Scientist: The target is a YbjN domain-containing protein from Sphingomonadaceae: MEKPLKTNVIAAAKVDETTITDILENGAIDFIDNGGLYVTGYPFNFWIDLDKTRKLLIIYSFWETMHDVNELEMLRFGNETSQNKVMLQFSYNAEYGRFYAYYTHPFSVGLLAPQVLKLCQKFSSIFDEVVKDGIAGGILQDFPDCPCGDVTDEAAAADGTVH

The starting design is a 90-residue minibinder: RAISEQQQKQLAARVFTHLSGKPVEELSDDQKKRFLKKFLEVMANVPPQEYVQLFSPKAGPEQIKAFVAEKLAPYLDEFRALLAEFEAEQ

The predicted pose of the binder on its target:
Amino acid sequence: MEKPLKTNVIAAAKVDETTITDILENGAIDFIDNGGLYVTGYPFNFWIDLDKTRKLLIIYSFWETMHDVNELEMLRFGNETSQNKVMLQFSYNAEYGRFYAYYTHPFSVGLLAPQVLKLCQKFSSIFDEVVKDGIAGGILQDFPDCPCGDVTDEAAAADGTVH
Amino acid sequence: RAISEQQQKQLAARVFTHLSGKPVEELSDDQKKRFLKKFLEVMANVPPQEYVQLFSPKAGPEQIKAFVAEKLAPYLDEFRALLAEFEAEQ
């Protein structure tokens, strides 16, 4: 019988997909579990993957680059972002035109539920900032918000958020 | 639960490129906003569970093609009409 989740360490051998979804549910964080775990309870959404053999929790997402982006420009952006942001690993895939962010959390000594929730929060906020920087720099794809030129703020909110 | 606005914009861009054969960069800001508005109106009819896998790193152009053919077919005339407006505006 497992003890209640508080600050207790979850033994590495007991960590499975249900462990992660229980942590999210207990933290009141929304997700979609349909062929993979997609976390939607933050402004920037991301995948969580679990490598039970290597005891790795992997948080990741990506953004599309501009079609005409220069490879050196993307590599410099990745390097500058790595200098200026903590925690996340970045890479550029020229074949798919994608800029990836990853965070890999080893749990061979055990897993803490509050730490998982904190990692999710930090991943989302940091990558959201990175994507905004790349859009402002003209190297990541942008779709600006729907116009709110008339008095239809509710329509613009409905277009951009479905709750 | 709803997919975030950022992810919806990313998906809209990928759908536009599939439908038009053009990069989203070729659109003016006004055209992007008009396409995004139409896209969001259409996607309100599609449960998130039916397209969440398009955000997987493994989902490429073939997955977008299949999604458009299988889930957006009833709305293709609306998208084509909008794309025709964009062409006339160039």
């Amino acid at each position: 019988m497992e003890k209640p989740l508080k600050t207790n360490v979850i033994a590495a051998a007991k960590v499975d997909e249900t462990t992660i979804t229980d942590i999210l549910e207990n933290g009141a964080i929304d997700f979609i579990d349909n062929g993979g775990l997609y976390v939607t309870g933050y402004p920037f959404n991301f995948w969580i993957d679990l490598d039970k053999t290597r005891k790795l929790l992997i948080i990741y997402s990506f953004w599309e680059t501009m079609h005409d982006v220069n490879e050196l420009e993307m590599l410099r952006f990745g390097n500058e972002t790595s200098q200026n942001k903590v925690m996340l690993q970045f890479s550029y895939n020229a074949e798919y035109g994608r800029f990836y962010a990853y965070y890999t959390h080893p749990f061979s000594v055990g897993l803490l539920a509050p730490q998982v929730l904190k990692l999710c929060q930090k991943f989302s906020s940091i990558f959201d900032e990175v994507v905004k920087d790349g859009i402002a720099g003209g190297i990541l794809q942008d779709f600006p918000d729907c116009p709110c030129g008339d008095v239809t703020d509710e329509a613009a909110a409905a277009d951009g958020t479905v709750h | 639960r709803a997919i975030s606005e950022q992810q919806q914009k990313q998906l809209a861009a990928r759908v536009f490129t599939h439908l038009s054969g053009k990069p989203v960069e070729e659109l003016s800001d006004d055209q992007k906003k008009r396409f995004l508005k139409k896209f969001l109106e259409v996607m309100a009819n599609v449960p998130p569970q039916e397209y969440v896998q398009l955000f997987s790193p493994k989902a490429g152009p073939e997955q977008i093609k299949a999604f458009v053919a299988e889930k957006l077919a009833p709305y293709l005339d609306e998208f084509r009409a909008l794309l025709a407006e964009f062409e006339a505006e160039q």

Where do they meet?

Colleague: The structures and binding outcomes here are all computed predictions, with nothing measured. The binder's first helix lies along target F44, N45 and F62 to E64. That helix, the following loop and the second helix surround target F143. The third helix and the loop after it cover target Y38, W47, Y60 and Y100.

Scientist: Take that design as the template. How does a candidate with Q7E in the first helix and K37L in the second fare?

Colleague: It ranks far worse, with no reliable binding pose. Binder Q7 rests against target F44 and N45 and hydrogen-bonds to the N45 backbone, while K37 only grazes target C146. Glutamate lacks the amide's hydrogen-bond donor, a plausible cause, though the mutations aren't tested separately.

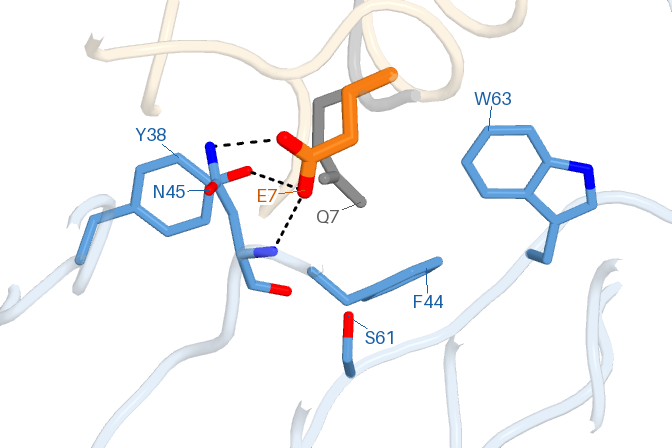
Q7E beside target F44 and N45, with the old side chain gray, the new one orange and target residues blue, as in all the close-ups. Only one of the repeated predictions is pictured each time, with dashes for its possible hydrogen bonds; the discussion ignores those that don't recur across predictions.

Scientist: What about V24I, in the loop after the first helix, with L40E in the second?

Colleague: That ranks far worse, and the complex is uncertain. Binder V24 touches target Q141 and F143, where isoleucine might crowd. L40 has no consistent target contact, so a charge there could instead disturb the binder's own fold.

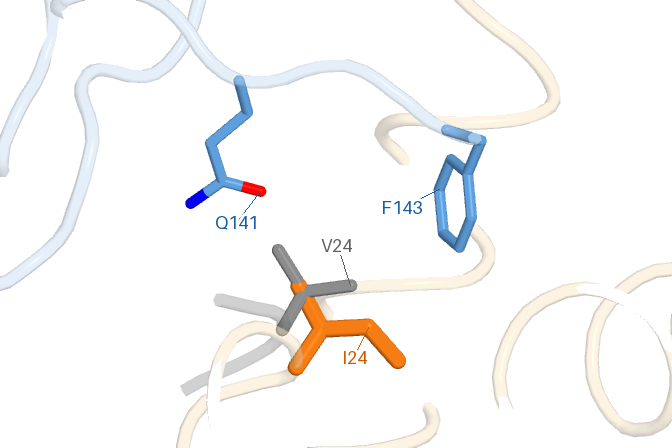
V24I with target Q141 and F143.

Scientist: And I3M near the N-terminus, with K9A in the first helix?

Colleague: The candidate ranks far worse and has no dependable pose. Binder I3 leans on target Y38. K9 lies against target F143, hydrogen-bonds to its backbone and forms a salt bridge with D145. Alanine can make neither polar interaction, though the more flexible methionine may also contribute.

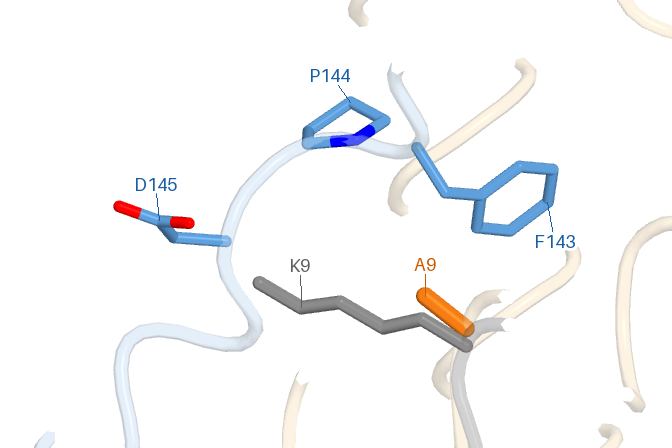
K9A with target F143, P144 and D145.

Scientist: Suppose it's K9L, with F35Y in the second helix?

Colleague: Far worse in the ranking, again without a trustworthy pose. Leucine offers a hydrophobic surface but no charge for target D145. Binder F35 also touches target F143, and an added hydroxyl may fit poorly there.

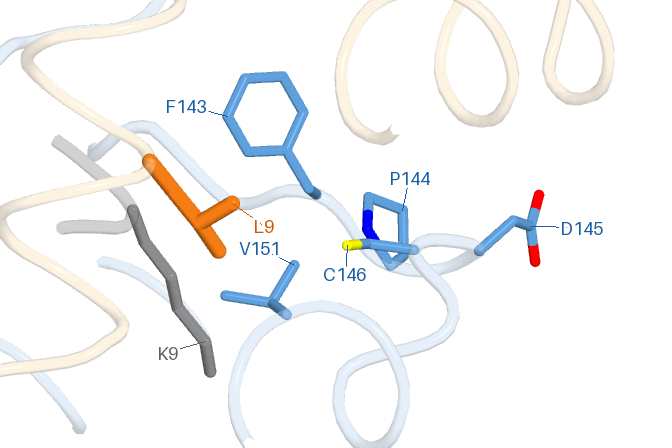
K9L near target F143 and D145.

Scientist: How about Q53G and F55L in the third helix?

Colleague: They rank far worse. Glycine gives up the hydrogen bonds from binder Q53 to the backbone of target N34 and G35, and may loosen the helix. L55 keeps its contact with target Y38 and its backbone bond to W47, but loses the phenylalanine's packing against W47. Binder S4 also loses its bonds to target P43 and N45.

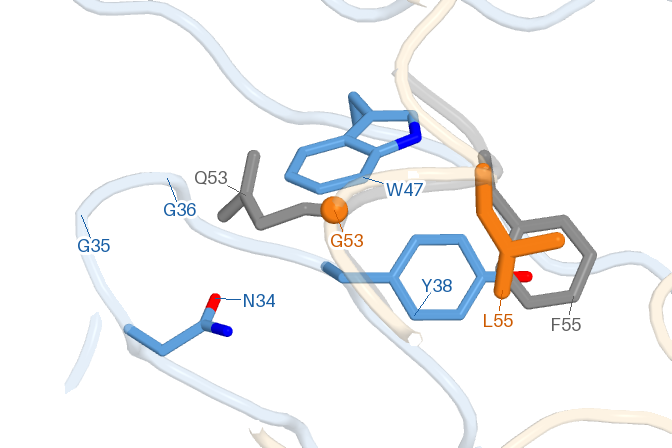
F55L and Q53G with target N34, G35, Y38 and W47.

Scientist: What do Q6R and A13H do in the first helix?

Colleague: This candidate ranks better and becomes the template. Binder Q6 touches target W63 and hydrogen-bonds to D128. Arginine keeps W63, adds F44 and makes a salt bridge with D128, despite target K132 nearby. H13 extends alanine's contact with target F143 to E64 and Q141. Both longer side chains seem to fill useful space, so neither gets sole credit.

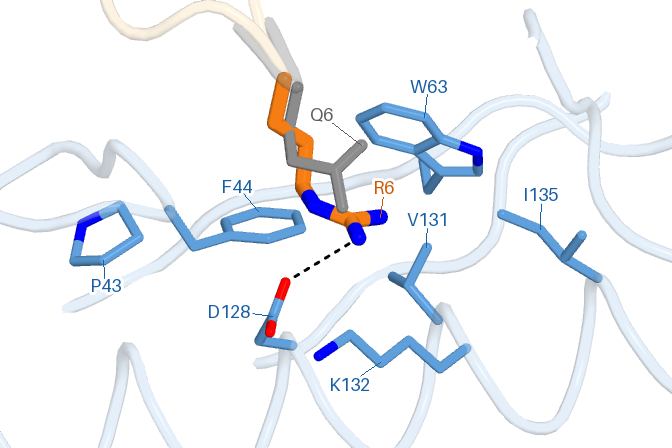
Q6R with target F44, W63, D128 and K132.

Scientist: And E5L in the first helix, with V24P in the loop?

Colleague: The pair ranks better, and both mutations carry forward. Binder E5 has no consistent contact in the template, and leucine just brushes target D145. P24 keeps target F143 and regains Q141, which valine no longer reaches in that template. Removing a negative charge near D145 or stiffening the loop could help.

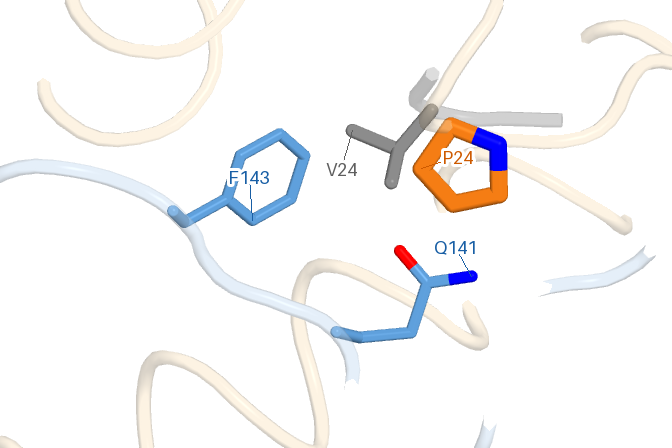
V24P beside target Q141 and F143.

Scientist: What happens with Q7I and Q10M, both in the first helix?

Colleague: They rank far worse. Binder I7 still touches target F44 and N45, and M10 touches F62, W63 and E64. But the glutamines' hydrogen bonds to the backbone of N45 and F62 are gone. Hydrophobic contact apparently cannot replace them.

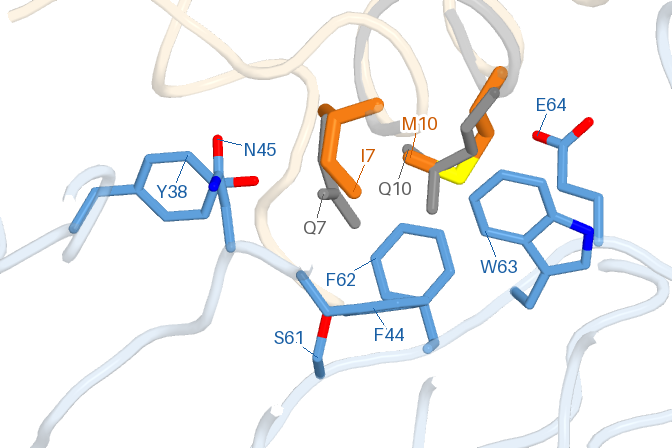
Q7I and Q10M with target F44, N45 and F62 to E64.

Scientist: And S4W, just before that helix, with Q7T?

Colleague: This ranks far worse. Binder S4 hydrogen-bonds to target N45 and the P43 backbone; tryptophan abandons these and lies against I32 and T40. T7 bonds to N45 but loses glutamine's packing and backbone bond, and binder I3 shifts from target Y38 to P43. The extra bulk may displace the N-terminus.

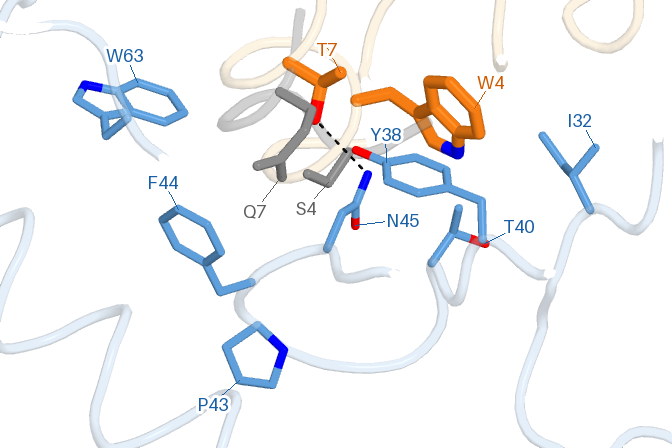
S4W and Q7T with target I32, T40, P43, F44 and N45.

Scientist: How does R6L fare, with P23N in the loop after the first helix?

Colleague: It ranks worse. Binder L6 retains target F44 and W63 but loses the D128 salt bridge. N23 keeps proline's contact with target H67 and adds a hydrogen bond. The missing bridge or a more flexible loop presumably outweighs that gain.

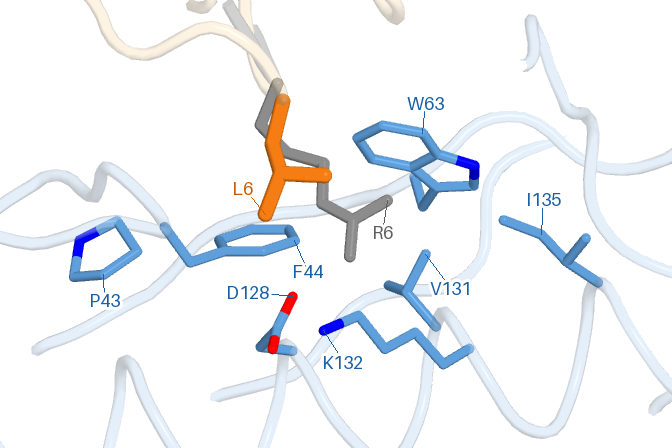
R6L with target F44, W63 and D128.

Scientist: What about E25A in that loop, with G60S after the third helix?

Colleague: The result ranks far worse. Binder E25 lies against target M66 and H67, hydrogen-bonding to Q141 and the backbone of H67 and D68. Alanine merely grazes M66. Binder position 60 only skims target Y96 and R98 either way, so the lost bonds are the likelier cause, even with repulsion from D68 removed.

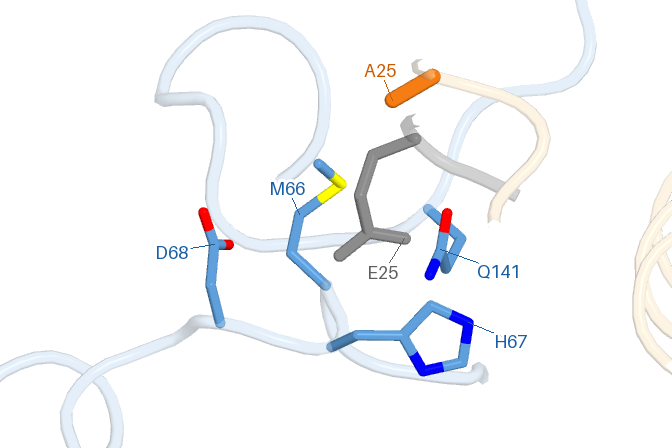
E25A with target M66, H67, D68 and Q141.

Scientist: And P57V with G60N, both after the third helix?

Colleague: That candidate ranks far worse. Binder V57 keeps proline's contacts with target Y60, Y100 and the R98 backbone bond, and adds F62. N60 stays at the fringe, near R98. These contacts don't explain the drop; the loop's shape may depend on proline or glycine.

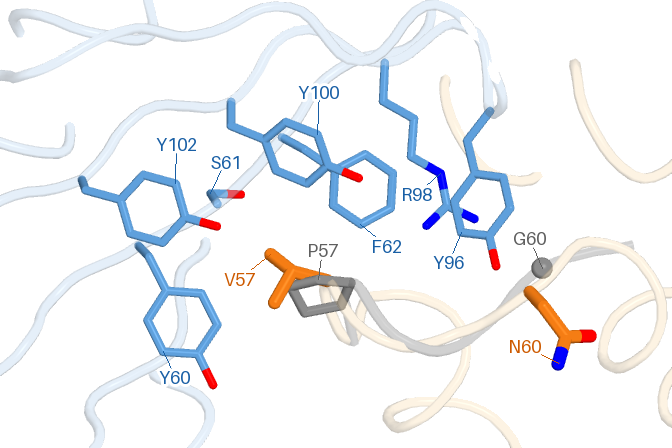
P57V and G60N with target Y60, F62, R98 and Y100.

Scientist: What about K9V in the first helix and S56V just after the third?

Colleague: They rank far worse, leaving the pose unresolved. In this template, binder K9 forms salt bridges with target D142 and D145, which valine cannot do. Binder S56 sits against target W47, where a branched side chain might not fit.

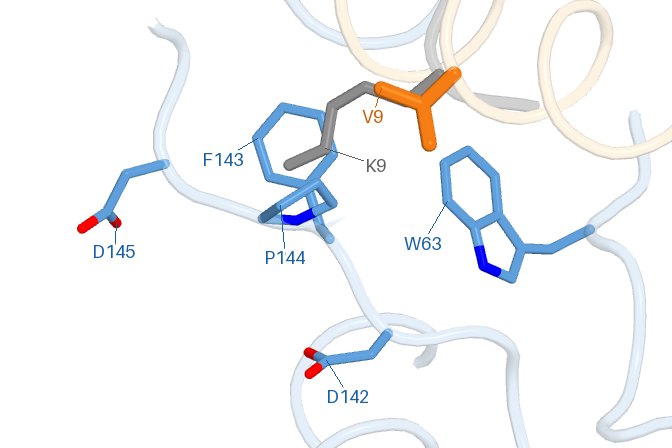
K9V with target D142, F143 and D145.

Scientist: And R14L in the first helix, with S28T in the following loop?

Colleague: It ranks better, giving a new template. Binder L14 still touches target E64, losing arginine's salt bridge but also its proximity to positively charged target R98. Binder Q10 gains a hydrogen bond to E64. Neither serine nor threonine at 28 consistently meets the target, so relieved repulsion is a plausible, unproven explanation.

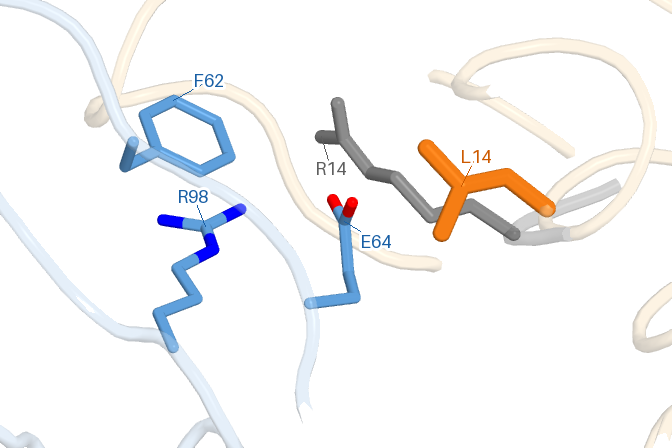
R14L with target F62, E64 and R98.

Scientist: How about I3K near the N-terminus, with L36A in the second helix?

Colleague: This ranks far worse, with no credible pose. Lysine puts a charge where binder I3 meets target Y38, and alanine shortens the side chain lying against target F143 and D145. Either could undermine hydrophobic packing.

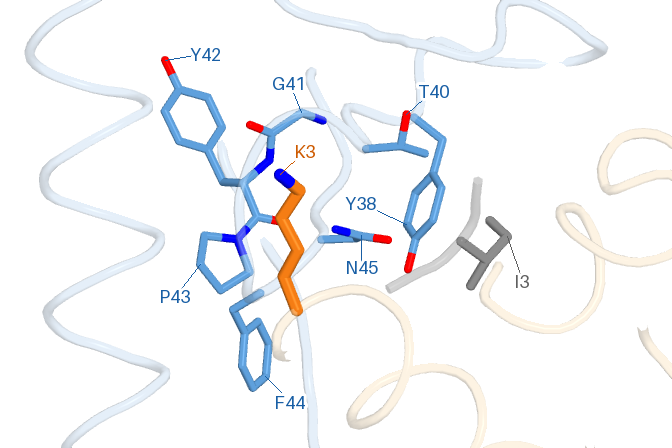
I3K near target Y38, with the variant laid onto the earlier design's pose.

Scientist: And S4P with R6Q, around the start of the first helix?

Colleague: They rank far worse, and the binder's placement is uncertain. Proline has neither serine's hydroxyl nor its backbone NH for bonding around target P43 and N45. Glutamine forfeits the salt bridge to target D128. The starting design docks with Q6, which casts more suspicion on proline.

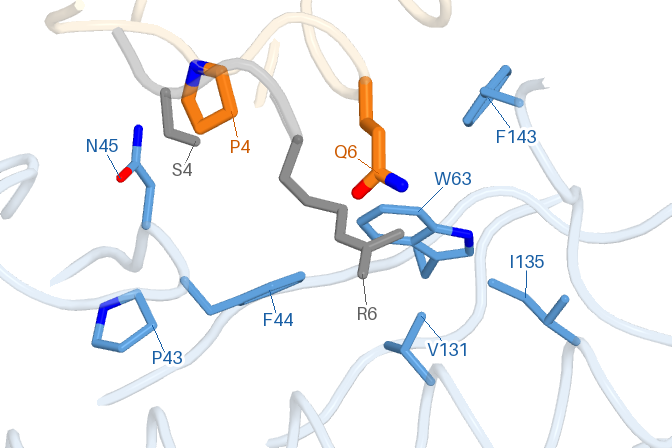
R6Q and S4P with target P43, F44, N45 and W63.

Scientist: Which design is best overall?

Colleague: The template carrying E5L, Q6R, A13H, R14L, V24P and S28T. It ranks far better than the start and has a confidently predicted interface. Its sequence is: RAISLRQQKQLAHLVFTHLSGKPPEELTDDQKKRFLKKFLEVMANVPPQEYVQLFSPKAGPEQIKAFVAEKLAPYLDEFRALLAEFEAEQ

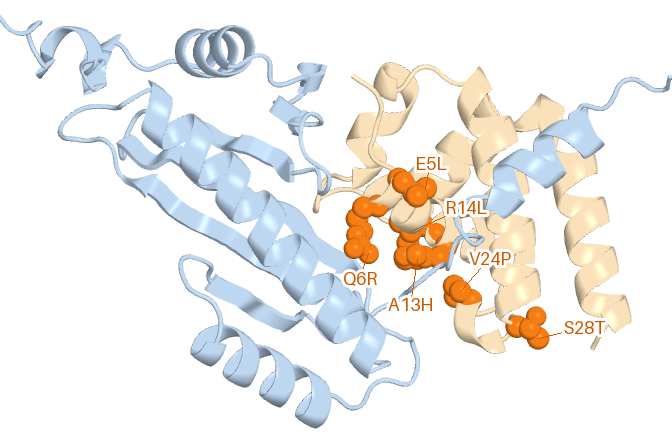
The final complex, with the target pale blue, the binder pale orange and side chains that differ from the start as orange spheres.

Scientist: So what does this target want from a binder?

Colleague: The predictions favor polar side chains that reach the target's backbone: binder S4 at P43, Q7 at N45, Q10 at F62, E25 at H67 and Q53 at N34 and G35. They favor positive charge at binder 6 and 9, facing target D128 and D145, and a neutral side chain at 14, near target R98.

Around target F143, they favor close packing from binder H13, P24, F35 and L36. Binder I3 and F55 supply hydrophobic cover for target Y38, and P57 for Y60 and Y100.

They argue against trading those hydrogen bonds for hydrophobic bulk, removing the charge at binder 9, shrinking the hydrophobic anchors or replacing the loop's P57 and G60 together. Because the mutations come in pairs, each single-position preference remains an inference.